Nanobody design against the bacterial citrate lyase acyl carrier protein

A lone phenylalanine was the only aromatic residue at this site on the bacterial citrate lyase acyl carrier protein. It lay on a surface built mostly of strands, among glutamates, lysines and small polar side chains.

The target sequence was: MELKVAAVAGTTDKNDIFISIEPSSQGIEISLKSKVMEQFGDNIRETIENTLKDMGISSAKIEAEDNGAVEVVIMSRVQTAVMRSAQSTKYIWK

The starting nanobody was: QVQLVESGGGLVQPGRSLRLSCAASGYTSDILRMAWYRQAPGKQRELVASIFRFGATIYADSVKGRFTISRDNGKNTVYLQMNSLKPEDTAVYYCNVGFDDYWGQGTQVTVSS

The predicted pose of the binder on its target:
Amino acid sequence: MELKVAAVAGTTDKNDIFISIEPSSQGIEISLKSKVMEQFGDNIRETIENTLKDMGISSAKIEAEDNGAVEVVIMSRVQTAVMRSAQSTKYIWK
Amino acid sequence: QVQLVESGGGLVQPGRSLRLSCAASGYTSDILRMAWYRQAPGKQRELVASIFRFGATIYADSVKGRFTISRDNGKNTVYLQMNSLKPEDTAVYYCNVGFDDYWGQGTQVTVSS
Repeated sequence: MELKVAAVAGTTDKNDIFISIEPSSQGIEISLKSKVMEQFGDNIRETIENTLKDMGISSAKIEAEDNGAVEVVIMSRVQTAVMRSAQSTKYIWK
Repeated sequence: QVQLVESGGGLVQPGRSLRLSCAASGYTSDILRMAWYRQAPGKQRELVASIFRFGATIYADSVKGRFTISRDNGKNTVYLQMNSLKPEDTAVYYCNVGFDDYWGQGTQVTVSS
């Protein structure tokens, strides 16, 4: 899957994560701030990275602001941002 | 030591425009999100608009299509272009560096006949 444009998903509200994604040629770069950074920052970063890789994305710039989202919310927002960036409506997860 | 300085507020007639500016100084790292909030008398402070470093934006429903947030990353400055102003937009407008929770002192915007 190829990213074509910058895109966003999610909100900065409590229990949500805001994801901004942009096409890149220099691998996956994640800028993350989180209300739970010390405890879960590595887990959040890994969830974002694994979701990108599962969707076939090997290169992207991501900005993320997490206000306490659980893992399934993080995955959902990343997937939505990727689909919007790729201008695709055909992704169906299993 | 971080300081946020707002400017551009004032008294204007309905339907006119204002442009707010806010410069952040004393910041030594990239600022992820800059934002404008407003507070009318007797109301809670509410988000007006946010802008992320890459240019992604969030707008309150009440200002979509009328207000435009922008930023100059080289100057750590955020702007709010406010068009088609209404009396309901009357408030003190505050600049905010998002996650780090730094706030300016505010600038008054009054929209009145």

Every structure and outcome here came from computation, with no affinity measured. Each candidate was made from the parent sequence, meaning the best design up to that point. The starting nanobody could not be placed reliably on the target.

The first candidate, F99Y in the binder's CDR3, was predicted to diminish binding. It added a hydroxyl to the ring, but neither version had a dependable pose, so contacts could not explain the loss.

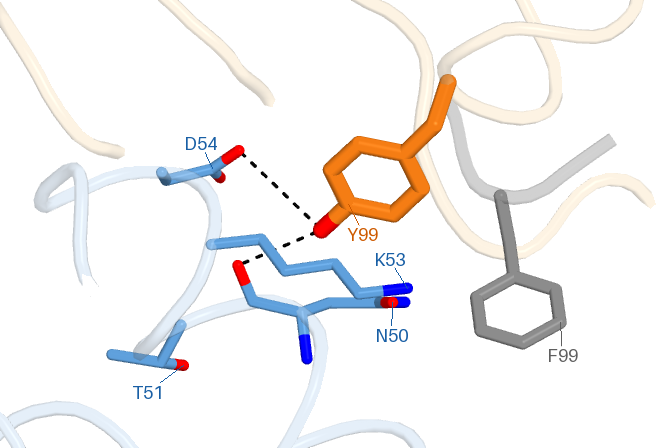
F99Y near target N50, T51, K53 and D54, with the old binder laid onto the new pose, the old side chain gray, the new one orange and target residues blue. Only one of the repeated predictions is pictured each time, with dashes for its possible hydrogen bonds; the text counts only contacts that most of the models share.

Combining R33L in CDR1 with R53L and F54Y in CDR2 was also predicted to diminish binding. Two positive charges were removed and a ring became more polar. The placement stayed uncertain, and no single mutation could be blamed.

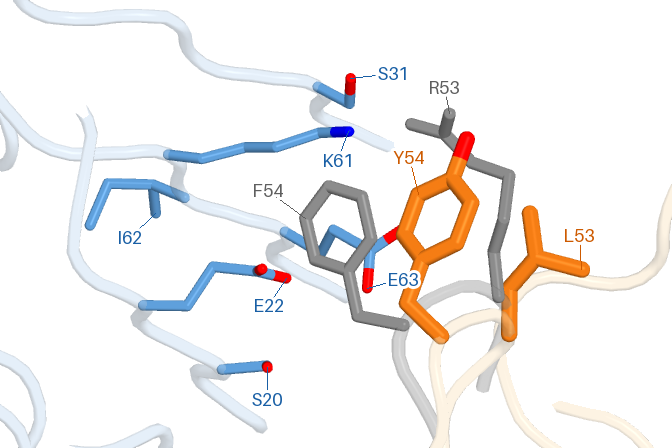
F54Y and R53L beside target S20, E22, K61 and E63.

L32Y in CDR1 diminished predicted binding. A large aromatic replaced an aliphatic side chain, with no trustworthy complex to show why that mattered.

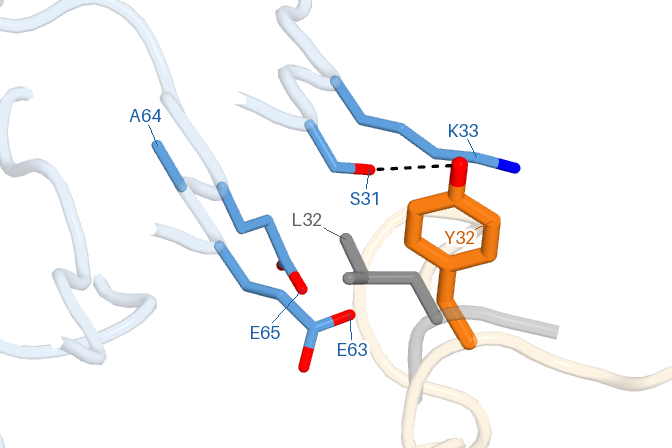
L32Y with target S31, K33, E63 and E65.

With F54H in CDR2, binding was again expected to diminish. The smaller, more polar ring left the binder's position unresolved.

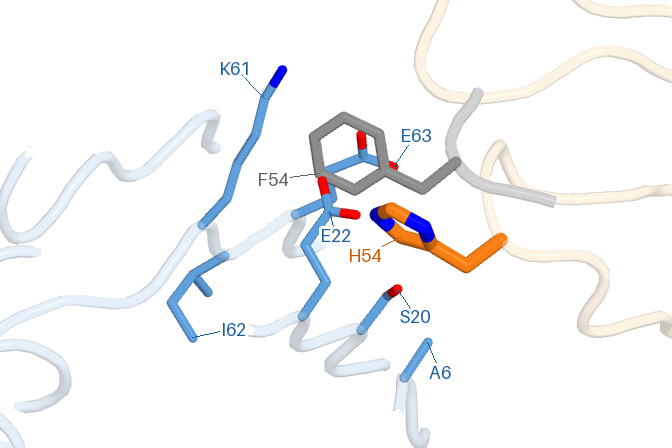
F54H near target S20, E22, K61 and E63.

S29G, F52L and G98E, one in each CDR, were together predicted to diminish binding. They added flexibility, removed a ring and introduced a negative charge, respectively, without yielding a reliable pose. The starting nanobody remained the parent sequence.

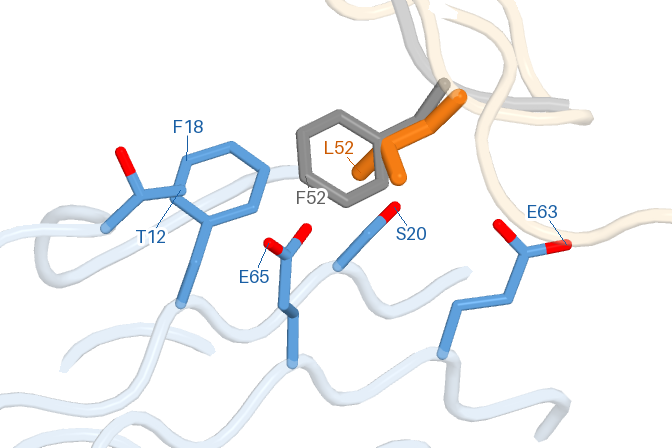
F52L with target T12, F18, S20, E63 and E65.

G98A in CDR3 was predicted to boost binding and was carried forward. The binder now had a credible pose, although its new methyl group only grazed target E65. So small a contact hardly explained the gain. Alanine allows fewer backbone conformations than glycine and may have steadied the loop.

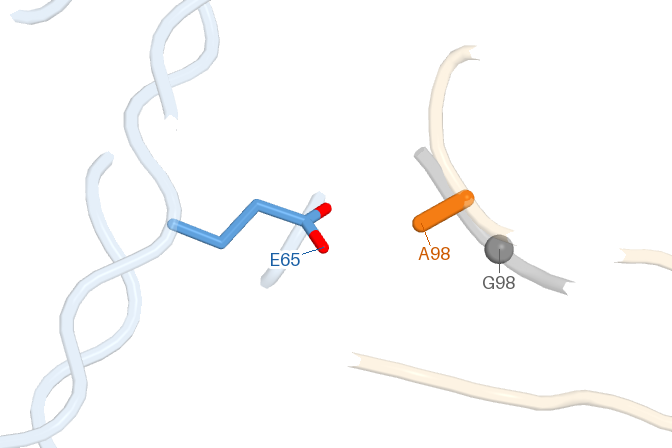
G98A beside target E65.

On this new parent sequence, F52L alone was predicted to diminish binding sharply. The CDR2 phenylalanine had rested against target F18, E63 and E65, and with leucine the pose became unreliable. A shorter, branched side chain probably could not cover the same surface as the flat ring.

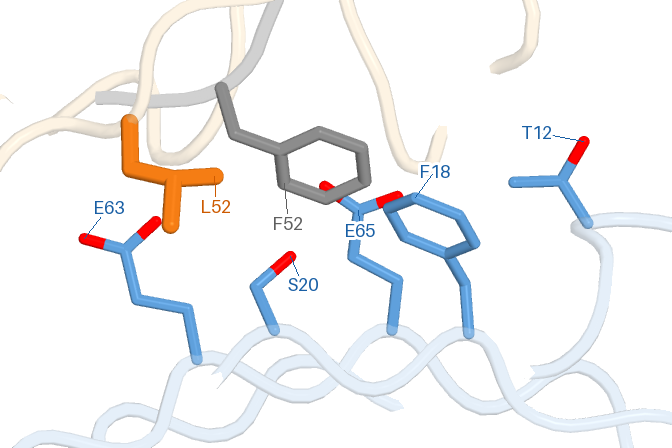
F52L among target T12, F18, S20, E63 and E65.

A candidate carrying F52V, R53K and A56Q, all in CDR2, greatly diminished modelled binding. In the parent sequence, binder F52 and A56 both lay against target F18. Binder R53 formed a hydrogen bond to target S31, plus a salt bridge and a backbone hydrogen bond to target E63. No clear pose survived. Valine's short reach, lysine's more limited hydrogen bonding or glutamine's bulk could each have contributed.

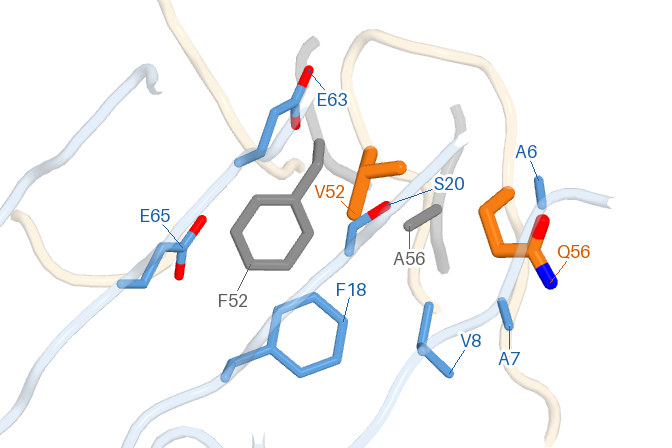
F52V and A56Q near target V8, F18, S20, E63 and E65.

R33T, F52W and A98W together were predicted to diminish binding severely. Binder R33 had leaned on target T12 and E65 and formed a salt bridge with the latter, which threonine could not do. The tryptophans added bulk at two positions that also bordered E65. Lost charge pairing or crowding might explain why the binder could no longer be placed.

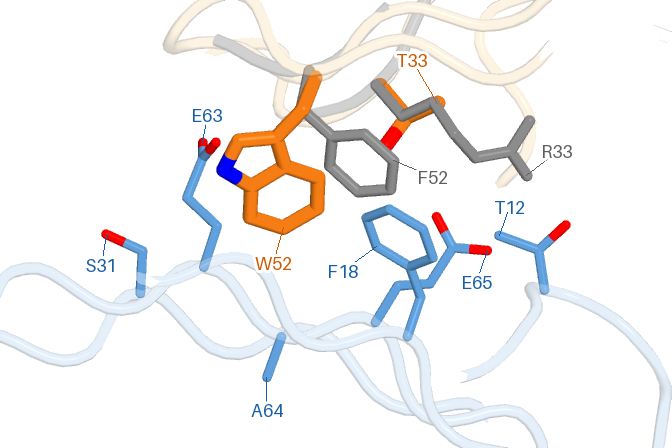
F52W and R33T, with the variant laid onto the earlier design's pose near target T12, F18, E63 and E65.

F52R was likewise expected to diminish binding greatly. Arginine might seem suited to target E63 and E65, but no dependable pose emerged. The phenylalanine's nonpolar contact with target F18 and those glutamates was apparently worth more than a complementary charge.

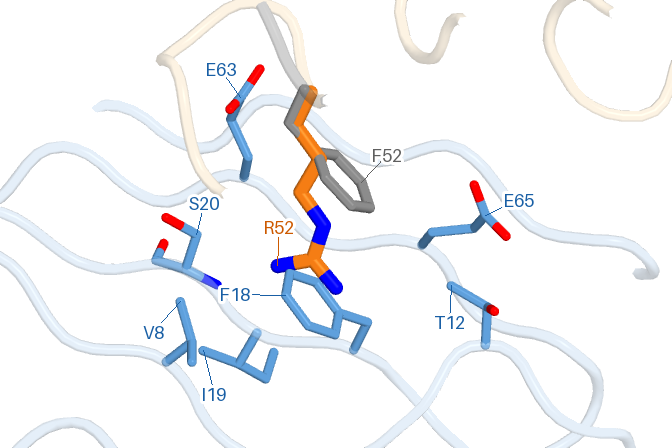
F52R, with the variant laid onto the earlier design's pose near target F18, S20, E63 and E65.

D30E in CDR1 left predicted binding essentially unchanged and was not kept. The aspartate had only brushed target K33, and the longer glutamate found no consistent partner, as would fit a side chain at the edge of the interface.

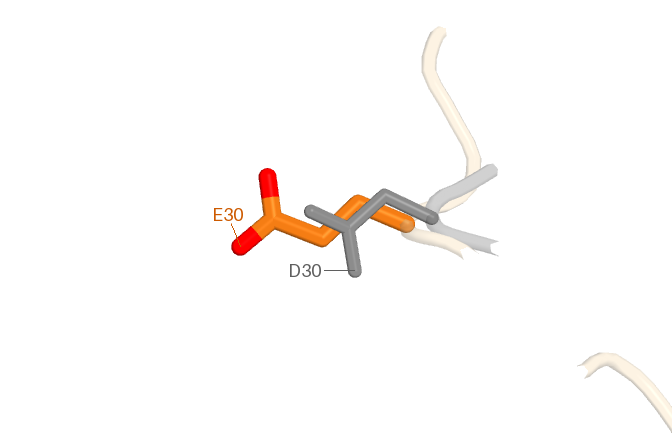
D30E, with no target residue close enough to be drawn.

F54M was predicted to boost binding strongly. The phenylalanine had contacted target K61 and E63. Methionine kept both, along with the backbone hydrogen bond to E63, and also reached target S20, I21 and E22. Its flexible chain presumably followed the neighboring strands better than a rigid ring, consistent with histidine's earlier loss. Elsewhere, binder F52 gained contact with target T12, while binder R53 lost its backbone hydrogen bond to E63. The parent sequence now carried G98A and F54M.

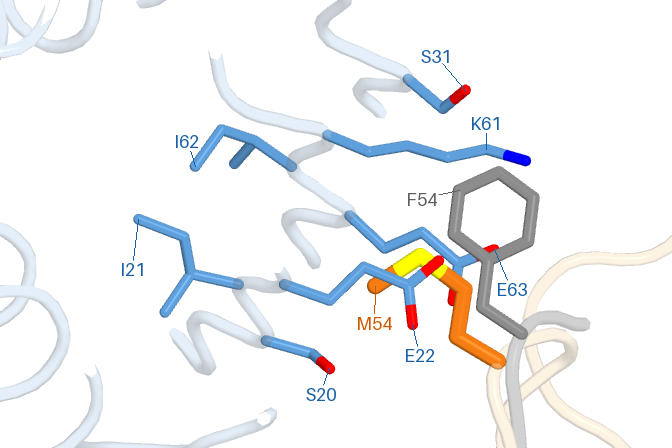
F54M with target S20, I21, E22, K61 and E63.

Computed binding was greatly diminished by F52H. The phenylalanine had spanned target T12, F18 and E65, whereas histidine left the placement in doubt. A ring alone was evidently insufficient, perhaps because this one was too small and polar for the surface around F18.

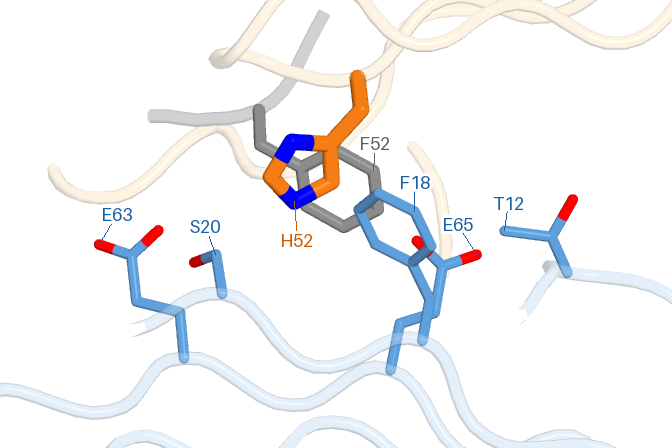
F52H beside target T12, F18, S20, E63 and E65.

A56G in CDR2 was predicted to diminish binding steeply. The alanine had sat against target F18, while glycine merely skimmed target V8. Binder I58 picked up target T12, and binder F99 lost target N67. Removing one methyl group may thus have cost a nonpolar contact and loosened the loop enough to shift the binder.

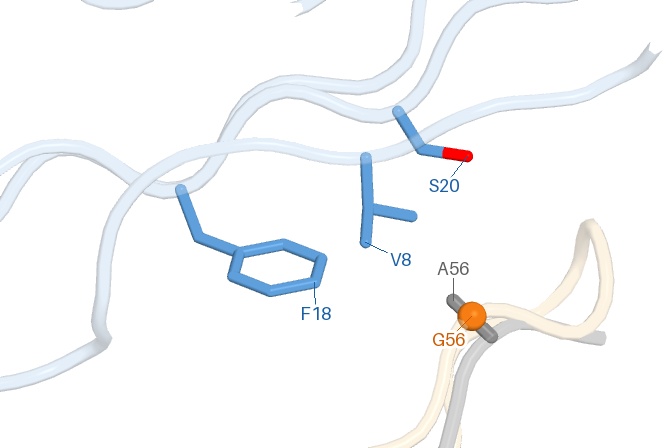
A56G near target V8, F18 and S20.

F99Y, tried again on the current parent sequence, heavily diminished predicted binding. The phenylalanine had lain along target K33, S34, K35, E65 and N67. Tyrosine retained most of that packing and added hydrogen bonds to target N67 and the backbone of K35 and D66, so the contacts did not explain the result. Possibly those bonds failed to repay the cost of taking the hydroxyl out of water.

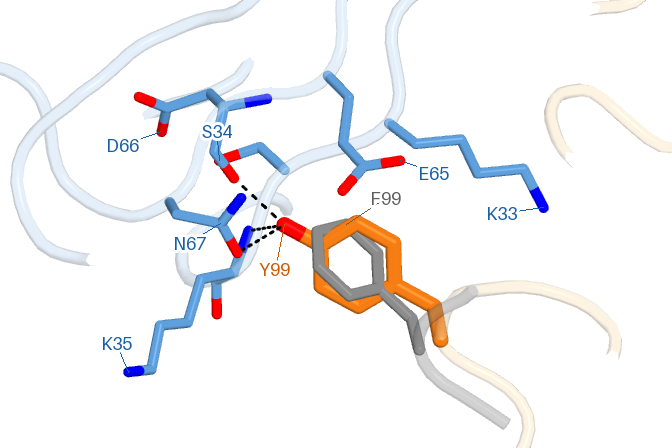
F99Y with target K33, S34, K35, E65, D66 and N67.

Together, R33T, F52R and M54L were predicted to diminish binding by a wide margin. They removed the arginine paired with target E65, put a charge at the position facing target F18, and exchanged the far-reaching methionine for a branched residue. The pose became uncertain. F52R had been damaging alone, so this candidate said little about leucine at binder position 54.

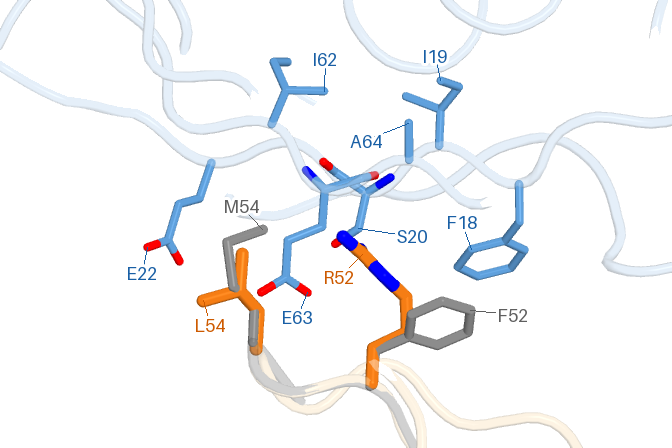
F52R and M54L, with the variant laid onto the earlier design's pose near target F18, S20, E22 and E63.

For L32K in CDR1, the prediction was sharply diminished binding. The leucine had nestled against target K33, E63 and E65, and lysine gave no reliable complex. Despite the nearby glutamates, repulsion from target K33 or partial burial of the new charge may have dominated.

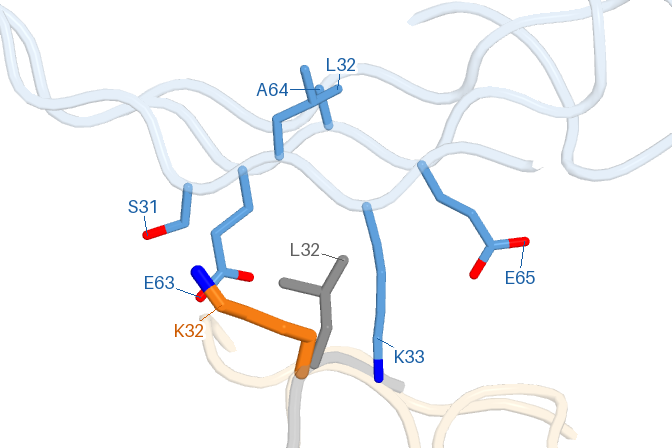
L32K, with the variant laid onto the earlier design's pose near target K33, E63 and E65.

L32G, F52M and F99L, spread across the three CDRs, were predicted to boost binding, and all entered the parent sequence. Glycine gave up the leucine's packing and only lightly touched target K33 and E63. Binder M52 stayed on target F18 but traded T12 and E65 for S20 and E63. Binder L99 held target K33, S34, K35 and E65 while releasing N67.

The surrounding contacts changed too. Binder D30 and R53 gained backbone hydrogen bonds to target K33 and E63, respectively, and binder M54 reached target I62. Binder R33 lost its packing against E65 but kept the salt bridge, while R53 lost both its salt bridge to E63 and its hydrogen bond to target S31. Slimmer side chains may have let the backbones approach more closely, though none of the three mutations could be credited individually.

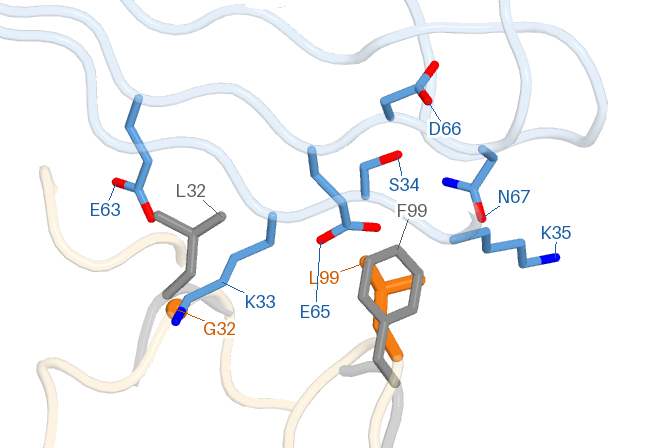
F99L and L32G among target K33, S34, K35, E63 and E65.

L99R was predicted to diminish binding greatly. Arginine still contacted target K33 and E65 and added a hydrogen bond to N67, but it lost the leucine's packing on S34 and K35 and brought a positive charge close to K35. Repulsion and poorer packing probably outweighed the new bond.

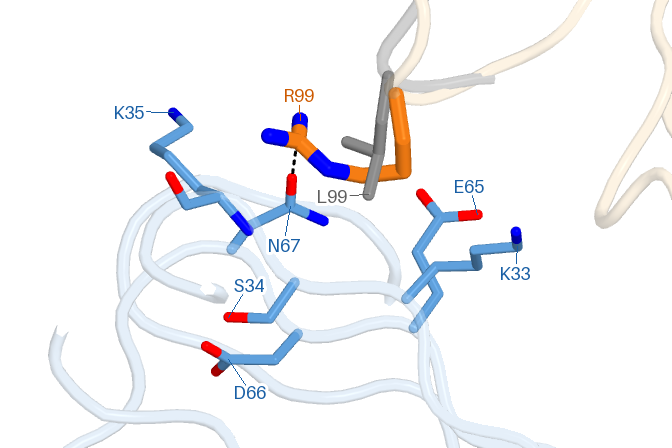
L99R beside target K33, S34, K35, E65 and N67.

The best design overall carried L32G, F52M, F54M, G98A and F99L. Its interface was modelled with confidence, and its predicted binding was far better than that of the starting nanobody.

Its sequence was: QVQLVESGGGLVQPGRSLRLSCAASGYTSDIGRMAWYRQAPGKQRELVASIMRMGATIYADSVKGRFTISRDNGKNTVYLQMNSLKPEDTAVYYCNVALDDYWGQGTQVTVSS

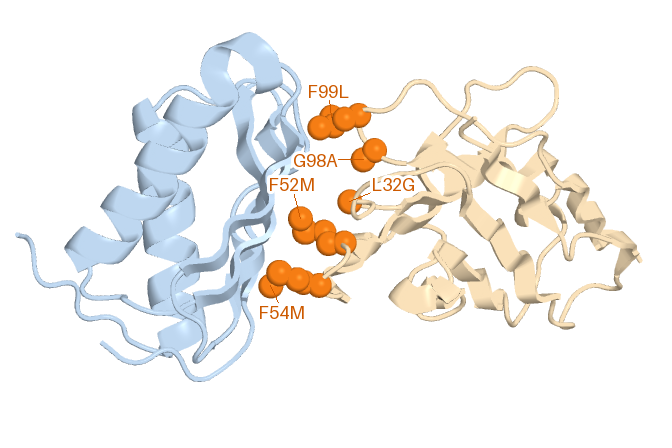
The whole final complex, with the target pale blue, the binder pale orange and side chains that differ from the start as orange spheres.

The predictions favored a binder that laid nonpolar CDR2 side chains across the target's strands. Methionine at binder position 54, reaching target I21, E22 and K61 through E63, had the clearest support. Position 52 suited phenylalanine or, in combination with other mutations, methionine against target F18, while leucine, histidine and arginine fared poorly. Alanine was preferred to glycine at position 56, and binder I58 also covered F18 in the final model. Polar anchoring came from the salt bridge between binder R33 and target E65, and from backbone hydrogen bonds joining binder D30 to target K33 and binder R53 and M54 to target E63.

In CDR3, the predictions favored alanine over glycine at position 98, and leucine or phenylalanine at position 99 against target K33 through K35 and E65. They argued against tyrosine at binder positions 32 and 99, and against new positive charges at 32, 52 and 99, even with target glutamates close by.